# Mutations in a minibinder against a bacterial TetR family regulator

The binder covers a largely helical surface of a bacterial TetR family transcriptional regulator, where acidic and polar side chains lie among nonpolar patches and a loop borders one edge. All structures and binding outcomes described here are computed predictions, not experimental measurements.

Target sequence: MGNREDLLAGAKRCLYEKGYGRTTARDIAAASGTSLAAIGYHFKSTEALLNAAILQAIEELGDEIQRALATELPPGATTLERFEANWKRVLELFPKYRRPLSASVEAYATAEHVPEVRQQLAAGLEEGRIGLAQMFHGLDATADRTAWAVGSFYQALMSGLVVQWLIDPEHAPSSKDLTDALRTIVASVAQADAKGTAQKEKAPKGTPGKDKARKGKAPPGGGKQG

Starting binder sequence: SRFNTAIWKLIKLAYRALQDPDVRKNLKKYAEAIFEEYKIEVNDPELKKLIEEVQSGEDPKEILKAIRKLVKQVFKVVRKAEKEEEEAA

In silico complex, binder last:
Amino acid sequence: MGNREDLLAGAKRCLYEKGYGRTTARDIAAASGTSLAAIGYHFKSTEALLNAAILQAIEELGDEIQRALATELPPGATTLERFEANWKRVLELFPKYRRPLSASVEAYATAEHVPEVRQQLAAGLEEGRIGLAQMFHGLDATADRTAWAVGSFYQALMSGLVVQWLIDPEHAPSSKDLTDALRTIVASVAQADAKGTAQKEKAPKGTPGKDKARKGKAPPGGGKQG
Amino acid sequence: SRFNTAIWKLIKLAYRALQDPDVRKNLKKYAEAIFEEYKIEVNDPELKKLIEEVQSGEDPKEILKAIRKLVKQVFKVVRKAEKEEEEAA
Repeated sequence: MGNREDLLAGAKRCLYEKGYGRTTARDIAAASGTSLAAIGYHFKSTEALLNAAILQAIEELGDEIQRALATELPPGATTLERFEANWKRVLELFPKYRRPLSASVEAYATAEHVPEVRQQLAAGLEEGRIGLAQMFHGLDATADRTAWAVGSFYQALMSGLVVQWLIDPEHAPSSKDLTDALRTIVASVAQADAKGTAQKEKAPKGTPGKDKARKGKAPPGGGKQG
Repeated sequence: SRFNTAIWKLIKLAYRALQDPDVRKNLKKYAEAIFEEYKIEVNDPELKKLIEEVQSGEDPKEILKAIRKLVKQVFKVVRKAEKEEEEAA
């Protein structure tokens, strides 16, 4: 381990205790057991060091998300059951990682004026799209644009959930809320498709196409198993 | 599965190499450690070539381009190993 790693560890600790805007070079030097000169030697500036520490904290959060999502679901779990369980696990991490999450939002604002930060955060979004598509649906987001779009959808949902939780945790959506919303959206899409098909097929048919009605009480849309 | 987890770890490692020069210089060592940890046997010349391309990169744009190629190859290699294990079982 060298002074660079010590500086990153110290900066990260300062971020967790004081936040991005309140952390000074002196705070980092004290926390890392190093000198102010070491910051300039390894990172060019306190800002550069703090941005590197934020990126490391985001990476560590990603490791925790990966670990949570690696937990196997019961055999035969439906897509909706997987969606709900996975988002529940992710949302449960938010209180523990409030400081890294808050710092990441601040870094996004910094990216407007600092091209190097923008590039690093863009690469992080790219990584996230690939990882989430793979973990939720087994899709390879590098292989085709539809898989990429699924990953992008999940990455956008992750980012939006973080912002909602940071601002208004008391009213932030649950994984059940997300699942209910998805079910409603899918039903709306399916209804629109059925209407379009019926309008194109004006020929008389006996009984209008009846969906495979599987249940008197179990929801057809992959229902909650709980 | 261990294959899915290994893929995600390799993806994260690959993208970390963009921001961390020490990780980039040692990318081969770290990738091999992940393959060993998850008991995935890999002997793929293209993967080795792409790891070296990332390790030797200096320009962030070129490094990221190499990382993207590497990640594509990671999926290919690990899914091939996964399929071979399933067929042997």

The 89-residue binder meets this surface mainly through helices 1 and 4. Helix 1 runs past target L55, E59 and D63 on one side and the stretch from Q120 to M135 on the other. Helix 4 meets target E126, I130, Q134 and the loop around T142. Mutations always refer to the binder. Each design is built from and compared with the reference, the best design so far, which is initially the starting sequence.

## Design 1: Y15->D/R16->Y/L18->F/V71->T

These mutations make the modelled interaction much weaker, and they are discarded. No reliable pose emerges, so only the old contacts can guide interpretation. Binder Y15 lies against target A123, E126, E127 and I130, while binder R16 forms a salt bridge with target E59. Aspartate at 15 would replace a broad ring with a negative charge beside glutamates, and tyrosine at 16 cannot keep the salt bridge. Either could be costly, as could a polar threonine facing target I130.

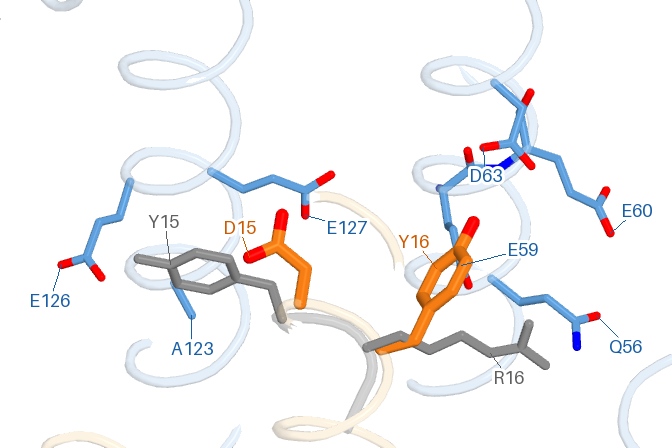
Y15->D and R16->Y overlaid on the reference pose near target E59, A123, E126 and E127, with old side chains gray, new ones orange and target residues blue. Only one of the repeated predictions is pictured each time, with dashes for its possible hydrogen bonds; some don't hold up in repeat predictions, and the text doesn't count them.

## Design 2: L18->Y/P21->L

With this pair, the modelled interaction is essentially unchanged, and the reference stays. Binder Y18 keeps the leucine's contact with target Q120 and also reaches A123, whereas L21 loses the proline's marginal contact with target R4. Binder Q19 shifts from target L55 to Q120. The contacts are rearranged without a net benefit.

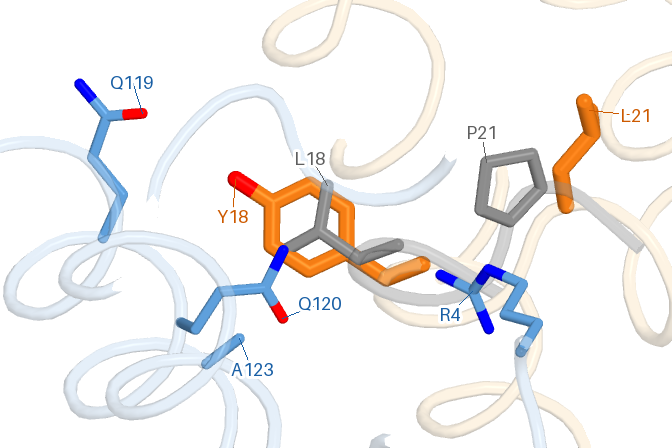
L18->Y and P21->L with target R4, Q119, Q120 and A123.

## Design 3: K72->R/F75->Y

Two conservative mutations in helix 4 leave the modelled interaction far weaker and are dropped. Binder R72 still touches target T142 but lacks the lysine's hydrogen bond to its backbone. Y75 forms hydrogen bonds with target Q134 and the L139 backbone, yet gives up the phenylalanine's packing against I130 and T142. Binder Y15 also loses contact with target I130. The new polar contacts may be poor compensation for uncovering this nonpolar side chain.

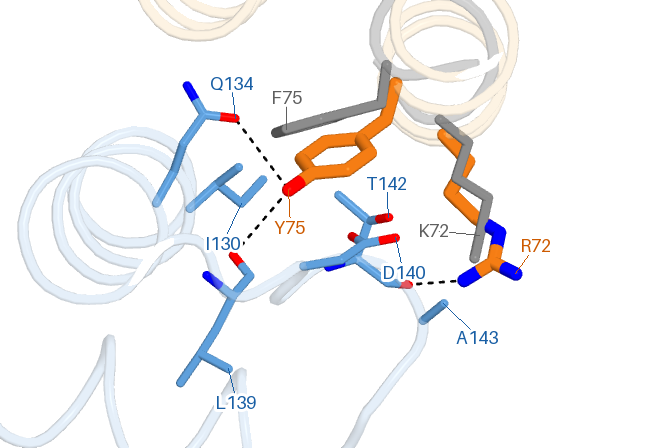
K72->R and F75->Y with target I130, Q134, L139 and T142.

## Design 4: Y15->F/Q19->T/K49->R/I67->V

The modelled interaction holds roughly steady, so the reference is retained. Binder F15 covers the same target residues as the tyrosine without its hydrogen bond to E126, suggesting that the ring matters more than the hydroxyl. The shorter T19 only grazes target L55 and R4. Binder positions 49 and 67 make no lasting target contact before or after mutation.

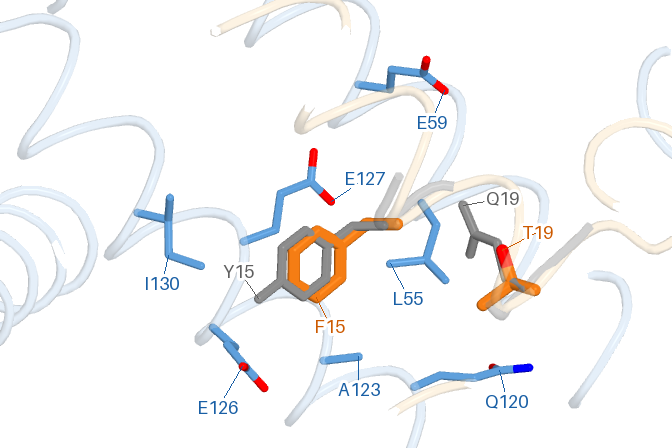
Y15->F and Q19->T with target L55, A123, E126, E127 and I130.

## Design 5: Y15->K/D22->E/K61->M/R68->Q

This combination sharply weakens the modelled interaction and is not kept. Binder K15 forms salt bridges with target E59 and E127, but no longer packs against E126 or I130. Q68 loses both the arginine's packing and its salt bridge with target E126, while E22 and M61 stay clear of the target. Complementary charge at 15 seems insufficient to offset the combined loss of the ring and R68.

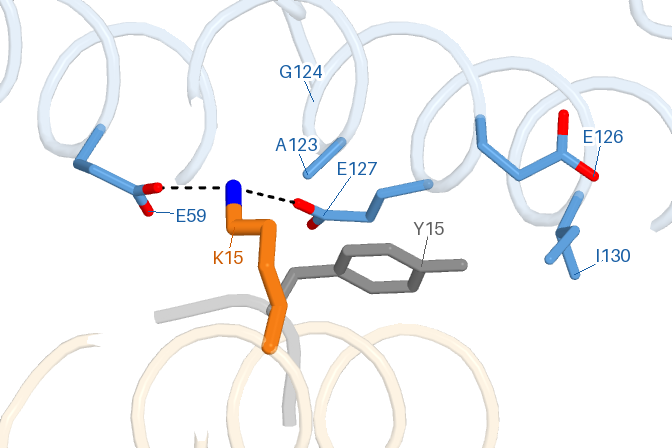
Y15->K with target E59, A123, E126, E127 and I130.

## Design 6: S1->Y/W8->Q/Y15->H/L18->H

Here the modelled interaction becomes much weaker, and the reference stands. The variant cannot be placed with confidence. In the reference, binder W8 rests on target Q66, G131 and M135, Y15 covers the patch beside I130, and L18 touches Q120; S1 is peripheral. Making three packing residues more polar plausibly undermines helix 1's hold, although their individual effects cannot be separated.

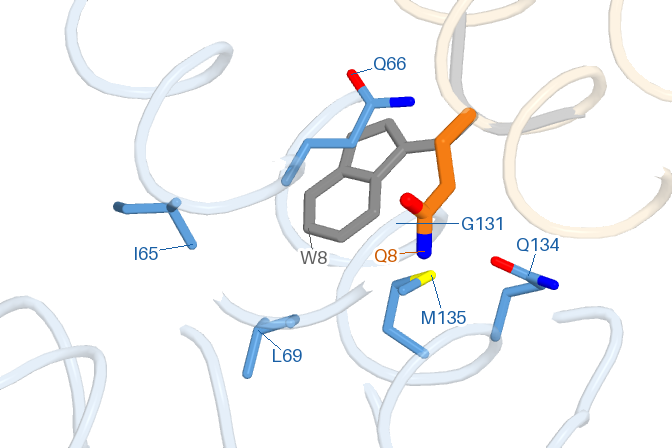
W8->Q overlaid on the reference pose, with target Q66, G131, Q134 and M135.

## Design 7: R16->Y/R79->Y

Replacing both arginines with tyrosine greatly weakens the modelled interaction, and neither mutation is retained. Binder Y16 touches target E59 but cannot form a salt bridge, a role that binder K12 takes up. Y79, like the arginine, only brushes target Q134 and G138. Elsewhere, target E126 loses its hydrogen bond with binder Y15 and its salt bridge with R68. Removing positive charge near an acidic surface is a plausible cause.

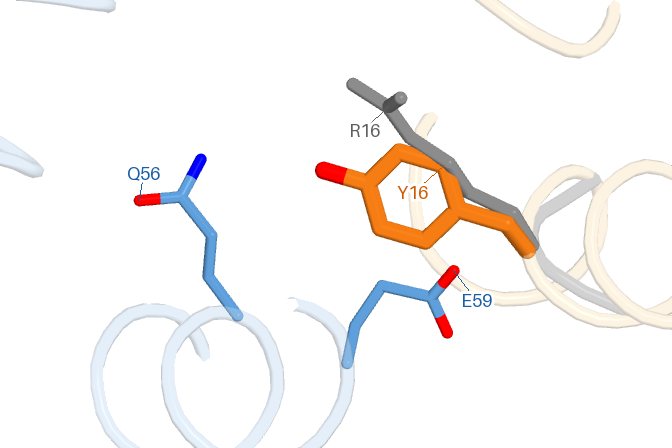
R16->Y with target Q56 and E59.

## Design 8: Q19->Y/Y38->F

The modelled interaction gets stronger with these mutations, and this design becomes the reference. Binder Y19 keeps the glutamine's packing on target L55 and extends to Q120, which binder L18 no longer packs against. An aromatic ring offers a broader surface for the leucine to rest on. Position 19 is the likelier source of the gain, since binder residue 38 has no persistent target contact, but an indirect effect of F38 remains possible.

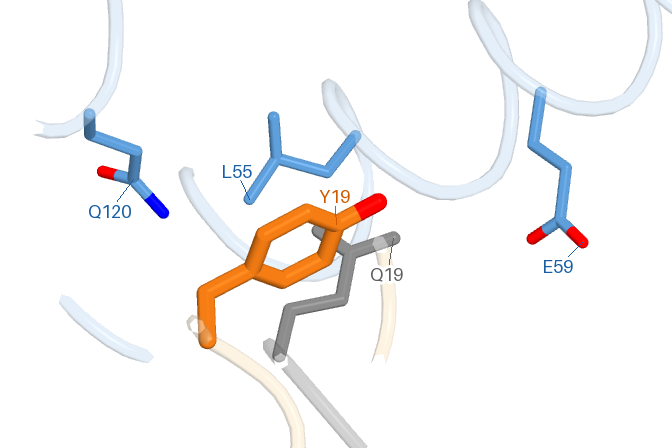
Q19->Y with target L55, E59 and Q120.

## Design 9: Y15->F/Y30->K/P60->F/L64->R

Together these mutations strengthen the modelled interaction, and all four pass into the new reference. Binder F60 packs against target Q119, which the proline only grazed. R64 replaces a marginally engaged leucine, lying along target A122 and A123 and forming a salt bridge with E126, despite the nearby positive charge of target R129. F15 preserves the ring's packing, and K30 makes no stable target contact.

Binder W8 also gains a hydrogen bond to target D63, while K72 loses its bond to the T142 backbone. The fuller engagement of helix 4 at 60 and 64 probably explains the gain, though neither mutation is tested alone.

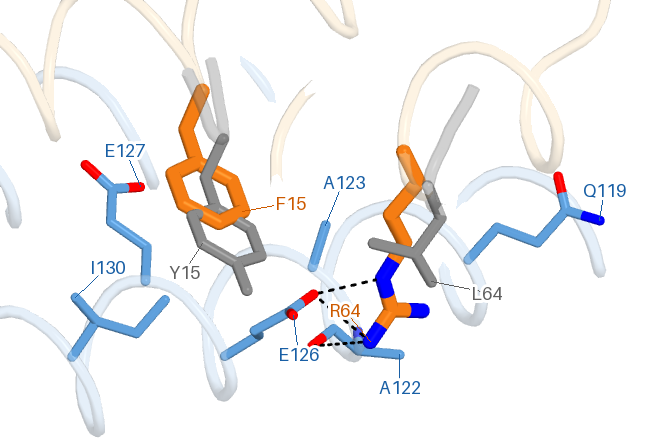
Y15->F and L64->R with target A122, A123, E126, E127 and I130.

## Design 10: W8->M/F15->H

A large weakening of the modelled interaction follows, and the pair is rejected. There is no dependable pose to inspect. In the reference, binder W8 spans target G62, Q66, G131 and M135 and hydrogen-bonds to D63. Methionine is nonpolar but offers neither the flat indole surface nor its NH donor. Histidine at 15 keeps a ring, but a smaller, more polar one that may suit target A123 and I130 less well.

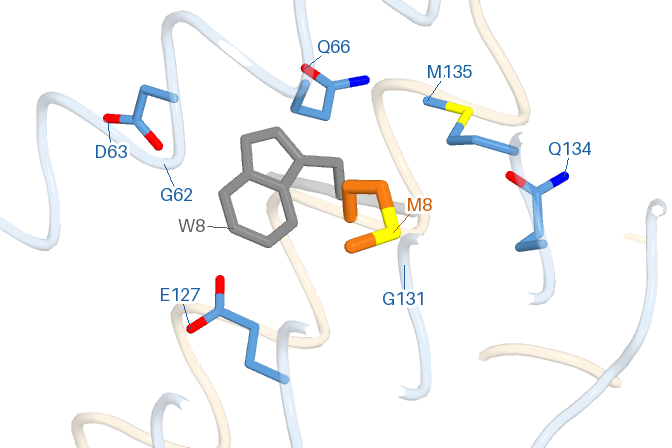
W8->M with target G62, D63, Q66, G131 and M135.

## Design 11: L18->F/Y19->Q/K72->M/R79->L

These mutations render the modelled interaction far weaker, leaving the reference in place. The binder's position becomes uncertain. Q19 removes the ring that now packs on target A52 and L55, and L79 cannot reproduce the arginine's hydrogen bond to the target G138 backbone. Binder L18 and K72 contribute little contact in the reference. Because glutamine at 19 supports a pose in earlier designs, that reversal alone is unlikely to explain the whole loss.

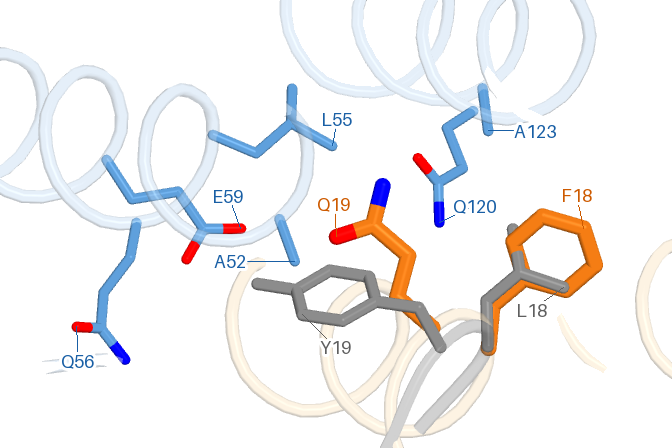
Y19->Q and L18->F overlaid on the reference pose, with target A52, L55, Q120 and A123.

## Design 12: W8->R/Y19->K/F60->T/F75->Y

The modelled interaction weakens greatly, and these mutations are set aside. No convincing complex is predicted. All four affect aromatic residues that rest on the target: W8 on G131 and M135, Y19 on A52 and L55, F60 on Q119, and F75 on I130. The target's acidic residues might attract arginine and lysine, but these particular sites appear to need packing surface more than charge.

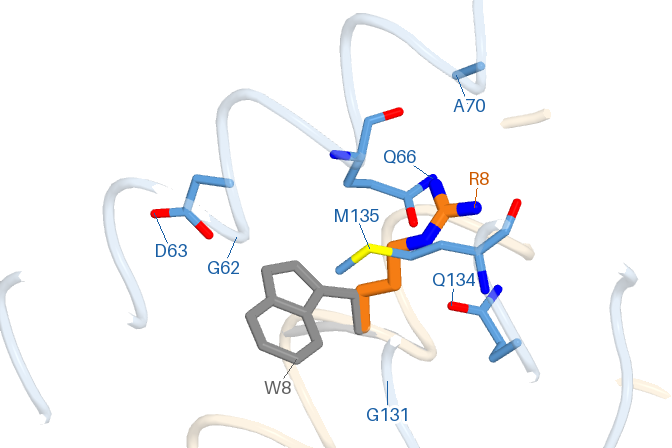
W8->R overlaid on the reference pose, with target G62, D63, Q66, G131 and M135.

## Design 13: W8->Y/F60->P/R68->H/V71->A

This set produces a much weaker modelled interaction and is not carried forward. Binder Y8 hydrogen-bonds to target D63 and the backbone of G62 and D63, and still touches Q66 and M135, but no longer covers G131. P60 only skims target Q119. H68 exchanges the salt bridge with target E126 for contact with T142, and A71 no longer packs on I130. The losses along helix 4 could matter as much as the change at position 8.

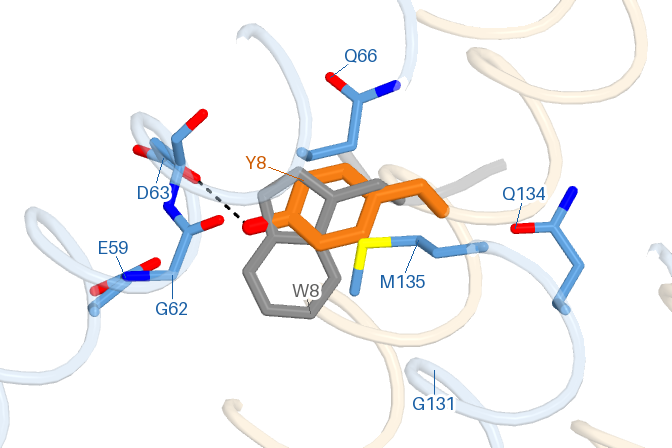
W8->Y with target G62, D63, Q66, G131 and M135.

## Design 14: N4->D/E46->K

No appreciable change in the modelled interaction results, and the reference is kept. Binder residue 4 hydrogen-bonds to target Q134 through its own backbone, which aspartate does just as asparagine does. Binder residue 46, in helix 3, has no regular target contact with either charge.

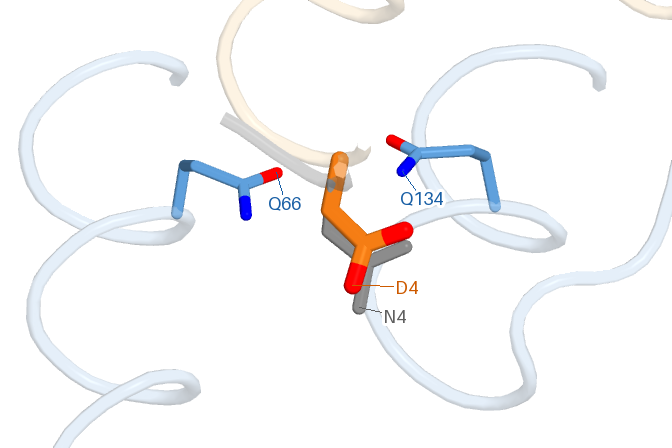
N4->D with target Q66 and Q134.

## Design 15: R16->K/F60->I

The modelled interaction gets weaker with this pair, so it is not adopted. Binder K16 retains the positive charge but makes only slight contact with target E59, losing the salt bridge. I60 likewise loses the phenylalanine's packing on target Q119. Both replacements are shorter than the originals, suggesting that reach matters at one or both sites.

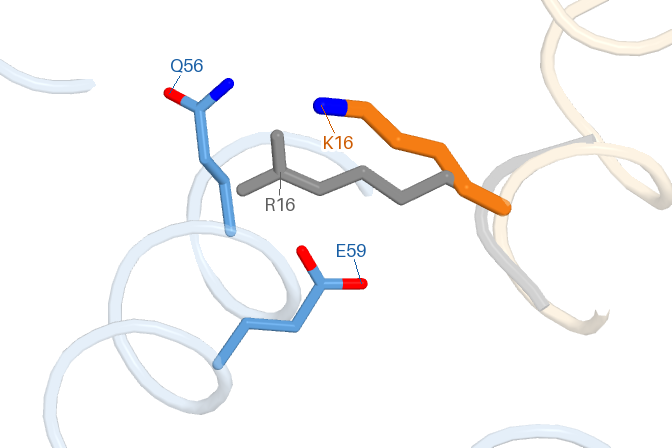
R16->K with target Q56 and E59.

## The final design

The best design overall is design 9, which carries Y15->F/Q19->Y/Y30->K/Y38->F/P60->F/L64->R relative to the start. Its modelled interaction is much stronger than that of the starting binder, and its interface is predicted with confidence.

Final binder sequence: SRFNTAIWKLIKLAFRALYDPDVRKNLKKKAEAIFEEFKIEVNDPELKKLIEEVQSGEDFKEIRKAIRKLVKQVFKVVRKAEKEEEEAA

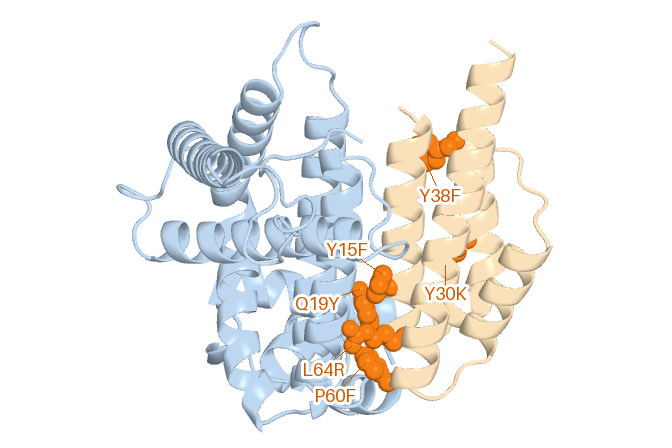
The whole final complex, with the target pale blue, the binder pale orange and the side chains that differ from the start shown as orange spheres.

## What the predictions favor

Along binder helix 1, the predictions favor aromatic side chains: tryptophan at 8 over target G62, G131 and M135, phenylalanine or tyrosine at 15 beside A123 and I130, and tyrosine at 19 against A52 and L55. Binder I11, V71 and F75 complete the nonpolar cover of target I130, and F60 extends helix 4's contact to target Q119.

Around this packing, long basic side chains meet the target's acids: binder K12 with D63, R16 with E59, and R64 and R68 with E126. At the edges, binder D20 pairs with target R4, and binder R79 hydrogen-bonds to the target G138 backbone.

The predictions disfavor smaller or charged replacements for the aromatic residues, a hydroxyl at 75, and loss of arginine at 16 or 68. New hydrogen bonds or salt bridges do not rescue the designs that sacrifice this packing. Because every design combines mutations, these preferences are inferred from recurring patterns and are not isolated effects of single residues.